Client: A glycine sits midway along the target strand at this site, a gap in a row of side chains. The target is a peptidase M16 C-terminal domain-containing protein from Bradyrhizobium, possibly just one domain, and the binder is a 63-residue minibinder.

Target sequence: MRRYYLVPSALTAAAGESEALEVLAQLMGSGSNSYLYQALVVDKPLAVSTAAWYQGTAIDPTQFAISITPKTGVEFSQVEQAAEHVIAEIAHNPVPAEDLERAKTQLIAESVYAQDSQSTLARWYGAAITVGMNADDIKSWPRRIRAVTATQVSEAAAKWLDNKRSVTGYLIKETPKREEKRS

Starting design: HRQFKFVLRVPPGDPDPARVEAILEEVLQLGLRELERYLARGEPPPDPEELMQRIVAEVARRQ

A model of the two together, with the target as the first chain:
Amino acid sequence: MRRYYLVPSALTAAAGESEALEVLAQLMGSGSNSYLYQALVVDKPLAVSTAAWYQGTAIDPTQFAISITPKTGVEFSQVEQAAEHVIAEIAHNPVPAEDLERAKTQLIAESVYAQDSQSTLARWYGAAITVGMNADDIKSWPRRIRAVTATQVSEAAAKWLDNKRSVTGYLIKETPKREEKRS
Amino acid sequence: HRQFKFVLRVPPGDPDPARVEAILEEVLQLGLRELERYLARGEPPPDPEELMQRIVAEVARRQ
């Protein structure tokens, strides 16, 4: 399954709000330490993979995404409920400071590695200019990420990751009807 | 639930994974556009079946 939440971009968000969504996506879906992975892959093995991302450099509307591949025999409703529980926990309970700082460090480190590539850096400036951002917006980004609070992350989850503001797609592989079964 | 939910059935045979991904992305983006209209304008939600048929037809037209 894949779910997109309608969220503001970096251009239309309130101060600190897009940065909170960036940190939230990192916490929820980046790597094996992420909340979706721990809850759905490790703790209650319902899924084979989990992801989350935020498309902040865009013209409104933009999306915050989650993507979950259920294990064989697991219903989409089971993985949906587990993901919704992860979101609700973040919305009601500020994340631990250790988790918050790890997510910020990962985001900032990823931006440093990207700057070592002229083609990647050109794409960053090109995307930012296309949406009307300037060089100062790009340069201040690491500082703005460091300034994100656990309360801002919880508020962003509560405000924006609402099912009434979402679209969901399910991929179902159909069984062959007229072709021979294949191993 | 009252969310916009789309079921994409992948036909049997040899579907290109990149094409399947592109179709899913287009359906979700079209769905987001309709959701934005509903939320921003206070318009009544569209009939879910009619909305799905419009999105599938639009995606098929782009193939």

How do they meet?

Consultant: The structures and outcomes here are computed from modelled interfaces, not measured. The binder's strand pairs with the target's strand around that glycine, G169, while its first helix lies across target R2, Y4, L6, V167 and L171. Residues are the binder's unless marked as the target's.

Client: What happens with L8I, E36A and L39W?

Consultant: Predicted binding is essentially unchanged, so the starting design stays. Strand residue I8 keeps leucine's backbone hydrogen bonds and its packing on target L171. On the helix, A36 still touches target L6, and W39 reaches it too, with no net benefit.

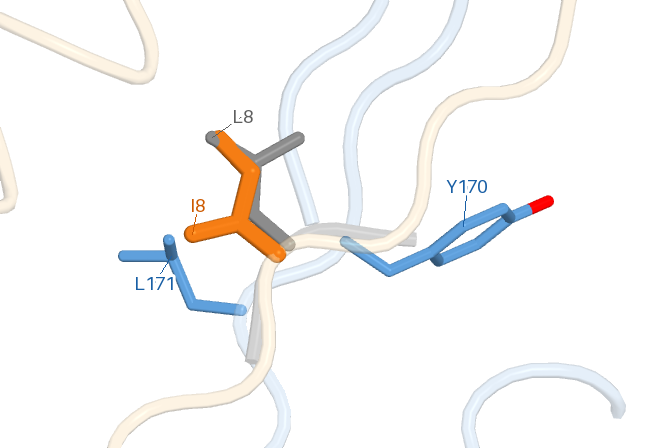
L8I beside target Y170 and L171, with the old side chain gray, the new one orange and target residues blue. The close-ups each come from a single predicted structure, whose polar contacts are dashed; the description keeps to bonds found in a majority of the models.

Client: What about F4W, V7T and L24F?

Consultant: This design is far superior by the score, and all three edits carry forward. Strand residues W4 and T7 keep their predecessors' contacts. On the helix, F24 adds target Y170 to leucine's partners, target R2, G169 and L171. A flat ring may suit the space over the glycine, but the gain belongs to the edits as a group.

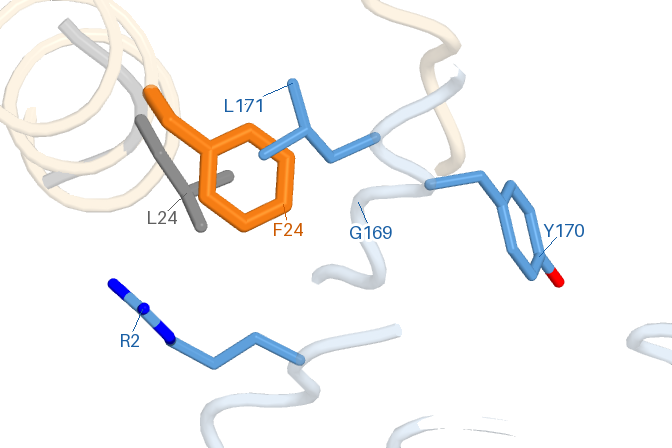
L24F with target R2, G169, Y170 and L171.

Client: And F6W, Q29M and L35I?

Consultant: They are predicted to impair binding and are dropped. W6 keeps its backbone bonds but loses phenylalanine's packing on target V167, T168 and G169, perhaps because the larger ring fits poorly. I35 gives up target R165 and S166, although M29 settles against target Y4 and Q63.

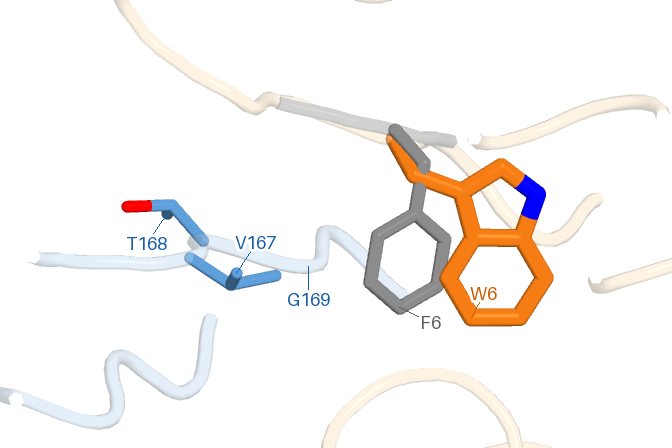
F6W with target V167, T168 and G169.

Client: How do Q3P, L8Y and P44E fare?

Consultant: Predicted binding is improved, making this the best design so far. Loop positions 3 and 44 have no steady target contact before or after, and Y8 repeats leucine's backbone bonds and packing on target L171. The contacts do not explain the gain.

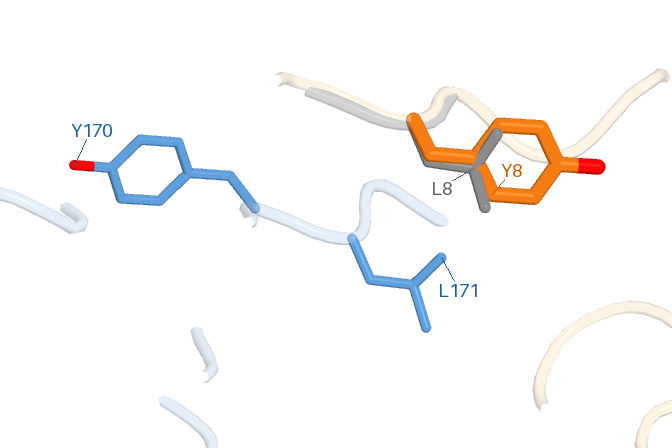
L8Y with target Y170 and L171.

Client: What follows from adding W4R, R9P and D14E?

Consultant: The design is far inferior by the score. R4 keeps tryptophan's contacts but puts a charge beside the nonpolar target V167. P9 loses the salt bridge to target E174 and barely reaches target I172; proline also lacks a backbone NH and may distort the strand. Loop position 14 stays unengaged.

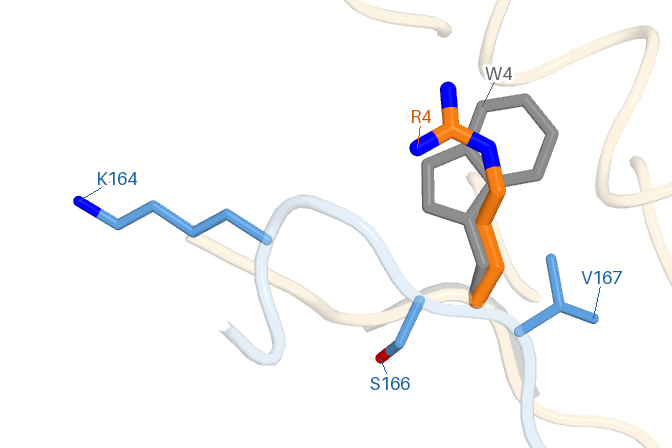
W4R with target K164, S166 and V167.

Client: What about F6L, E25R and L28I?

Consultant: Predicted binding is reduced. Of phenylalanine's packing partners, L6 keeps only target G169. I28 holds target Y4 but loses target R2 and V167, while R25 gives up the salt bridge to target R2 and the hydrogen bond to target Y4. Thinner packing under both strand and helix may be the cost.

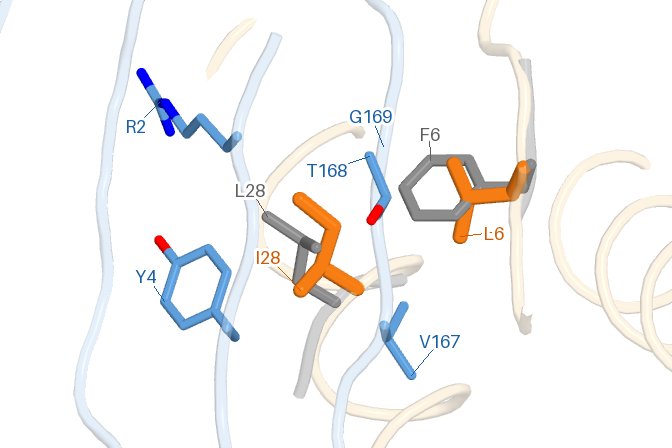
F6L and L28I with target R2, Y4, V167, T168 and G169.

Client: And F6R, Y8I and D14E?

Consultant: These are predicted to impair binding severely. R6 still pairs through its backbone, but the ring's packing is gone. I8 keeps tyrosine's contacts and E14 makes no steady ones, so the likeliest cause is a charged side chain in a spot suited to a nonpolar ring.

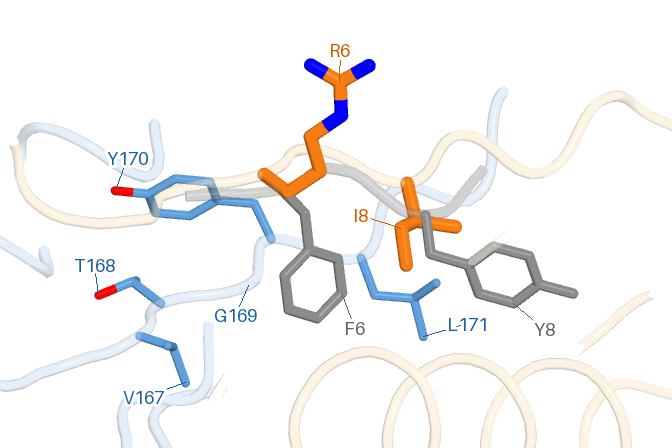
F6R and Y8I with target V167, T168, G169, Y170 and L171.

Client: What do W4A, F6D and D14G do?

Consultant: Predicted binding is greatly reduced. A4 loses both its packing on target V167 and its backbone bond to target T168. D6 retains only backbone bonding to target Y170, and position 14 remains free. Without the two rings, this end of the strand seems to come loose.

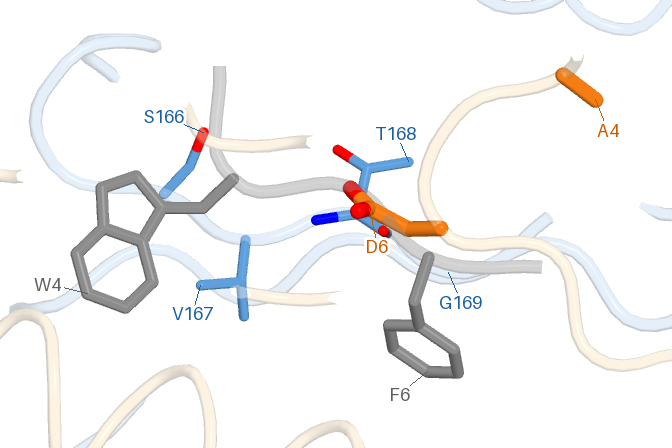
F6D and W4A with target S166, V167, T168 and G169.

Client: How about K5A, E36L and M52E?

Consultant: By the score, this design is far inferior. A5 loses the salt bridge to target E80 and the hydrogen bond to target Y170, while L36 keeps glutamate's contacts. On the second helix, E52 leaves target V167, and F6 slips off target T168 and G169. A charge at position 52 may unsettle the nonpolar cluster there.

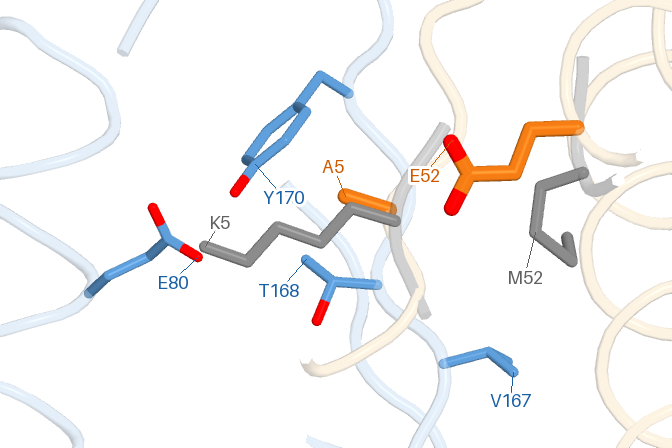
K5A and M52E with target E80, V167, T168 and Y170.

Client: And R9G, F24Q and L39M?

Consultant: Predicted binding stays about level, and the edits are left behind. G9 loses the salt bridge to target E174, so that pair looks dispensable. Q24 gives up target G169 and Y170 but hydrogen-bonds to target R2, which may compensate. M39 rests on target R165, as leucine does.

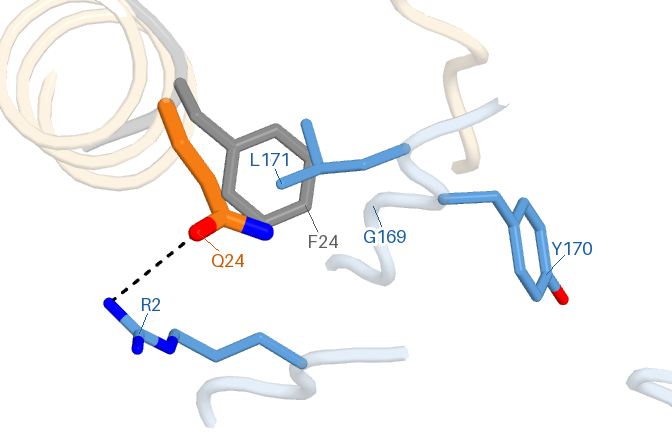
F24Q with target R2, G169, Y170 and L171.

Client: What comes of F24Y, L28I and L39Y?

Consultant: The combination is predicted to impair binding. Both tyrosines keep the old packing and add hydrogen bonds to the target's backbone, Y24 at target R2 and G169, and Y39 at target K164. However, I28 again loses target V167, as does L35. Isoleucine, branched close to the backbone, may fit this helix position poorly.

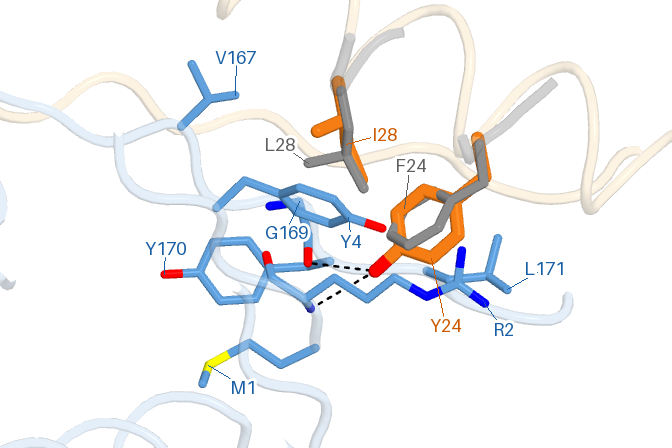
F24Y and L28I with target M1, R2, Y4, V167, G169, Y170 and L171.

Client: What about D14E, R41A and I55L?

Consultant: Predicted binding is much the same. None of these positions holds the target before or after. F6 and M52 lose touch with target V167 at no evident cost. The result suggests D14E is not behind the earlier large drops.

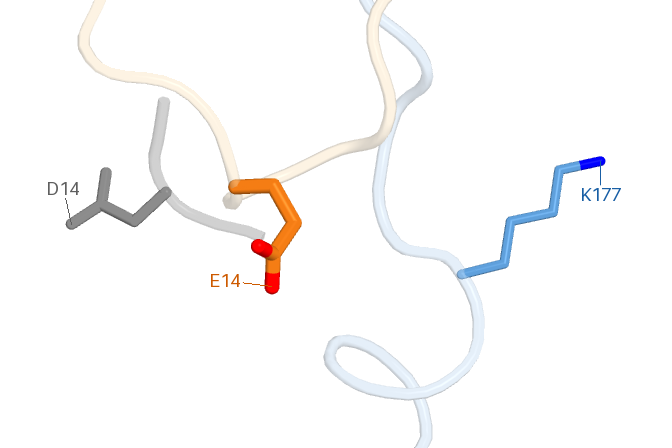
D14E with target K177.

Client: And F6L, V20W and L39D?

Consultant: This design is inferior by the score. On the helix, W20 extends from target L171 to K173, and D39 forms a salt bridge with target R165. Yet L6 loses all the ring's packing on the target, which probably outweighs those additions.

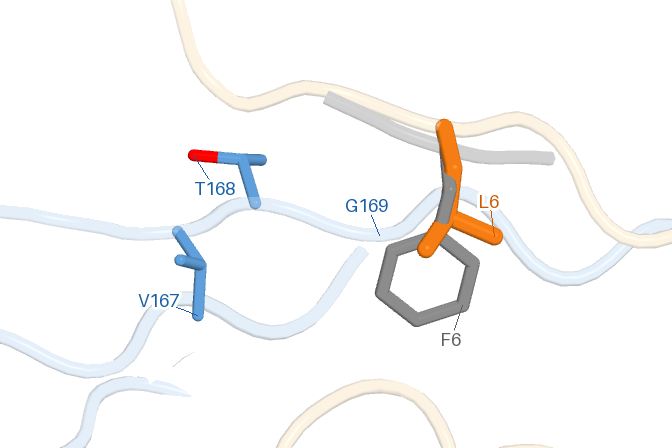
F6L with target V167, T168 and G169.

Client: How do V10I, G13A and E25R compare?

Consultant: They leave predicted binding roughly unchanged. In the loop, I10 adds packing on target I172 and backbone bonding to target E174, while position 13 stays unengaged. R25 again loses glutamate's bonds to target R2 and Y4. Either those bonds matter little or the loop contacts offset them.

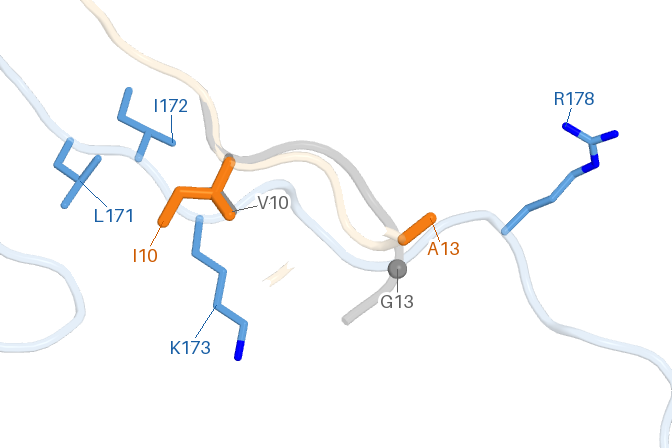
V10I and G13A with target L171, I172, K173 and R178.

Client: What about G13P, E25K and G31H?

Consultant: Here predicted binding is reduced. K25 only grazes target R2 and Y4, and P13 makes no steady contact. H31 packs on target V167, which glycine hardly reaches, while M52 loses that contact. Since the previous design tolerates a positive charge at 25, helix crowding or a stiffer loop may contribute.

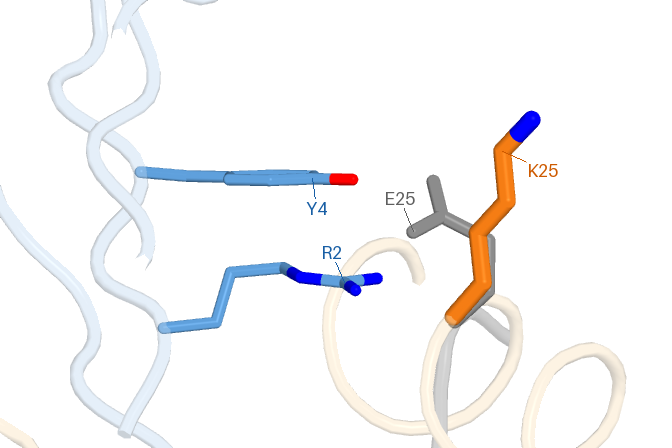
E25K with target R2 and Y4.

Client: And K5P, F24Y and L28F?

Consultant: The design is about equal by the score. P5 loses lysine's bonds to target E80 and Y170, so these appear nonessential. Y24 hydrogen-bonds to the backbone of target G169, and F28 keeps leucine's partners while spreading onto target T168 and G169. That broader cover may balance the strand's losses.

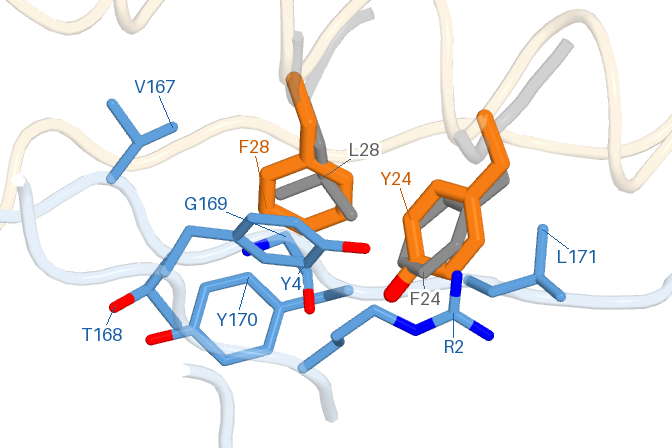
F24Y and L28F with target R2, Y4, V167, T168, G169, Y170 and L171.

Client: What happens with P12N, L28Y and Q29E?

Consultant: They are predicted to impair binding. Y28 keeps leucine's packing and hydrogen-bonds to the backbone of target R2 and G169, but F24 loses target G169 and Y170. The added hydroxyl may crowd its neighbour. N12 just brushes target E174, and E29 loses glutamine's faint contacts.

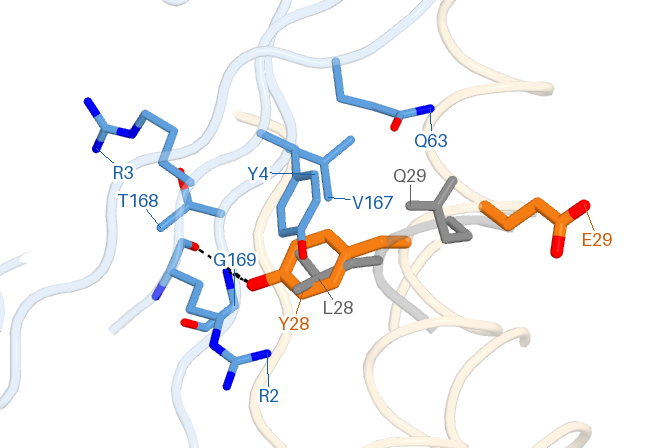
L28Y and Q29E with target R2, R3, Y4, Q63, V167, T168 and G169.

Client: How do H1R, L28M and L32M fare?

Consultant: Predicted binding is effectively unchanged. At the binder's tip, R1 touches target K164, as histidine does. Both methionines keep the leucines' contacts, with M28 adding target R3 and M32 adding target Y5 and V167. Flexible nonpolar chains seem to fit without offering an advantage.

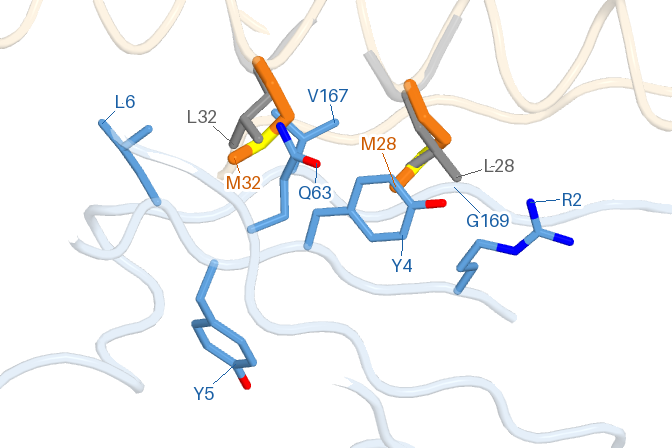
L32M and L28M with target R2, Y4, Y5, L6, Q63, V167 and G169.

Client: Which design is best overall?

Consultant: The one carrying F4W, V7T and L24F together with Q3P, L8Y and P44E. It is far superior to the start by the score, and its predicted interface is confident.

Final design: HRPWKFTYRVPPGDPDPARVEAIFEEVLQLGLRELERYLARGEEPPDPEELMQRIVAEVARRQ

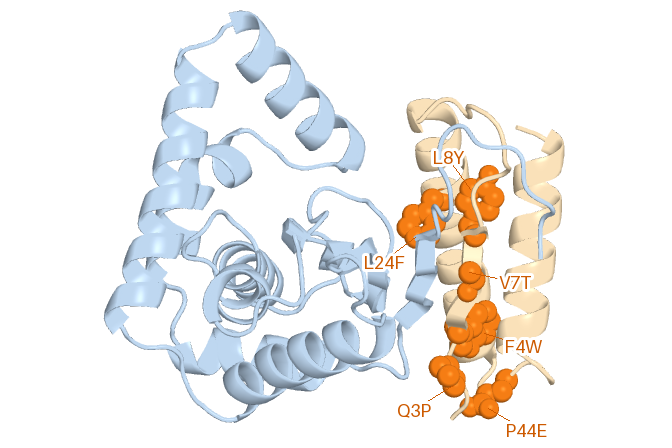
The final complex, with the target pale blue, the binder pale orange and side chains that differ from the start shown as orange spheres.

Client: So what does this target want from a binder?

Consultant: The predictions favor a strand whose positions 4, 6, 8 and 10 pair with target T168, Y170 and I172. Phenylalanine at 6 is the clearest preference, since every design replacing it is inferior, though always alongside other edits. They also favor an aromatic ring at 4, while 8 accepts leucine, isoleucine or tyrosine.

On the first helix, they favor nonpolar cover at 28, 32 and 35, with leucine, methionine or phenylalanine at 28. Position 24 accepts phenylalanine, tyrosine or glutamine, and 39 tolerates several bulky side chains. The salt bridges from 5, 9 and 25 can each be lost in designs that stay level.

The predictions argue against charges at 4, 6 and 52, near target V167, and against isoleucine or tyrosine at 28. They also disfavor trading the packing around target V167 and G169 for extra hydrogen bonds or salt bridges.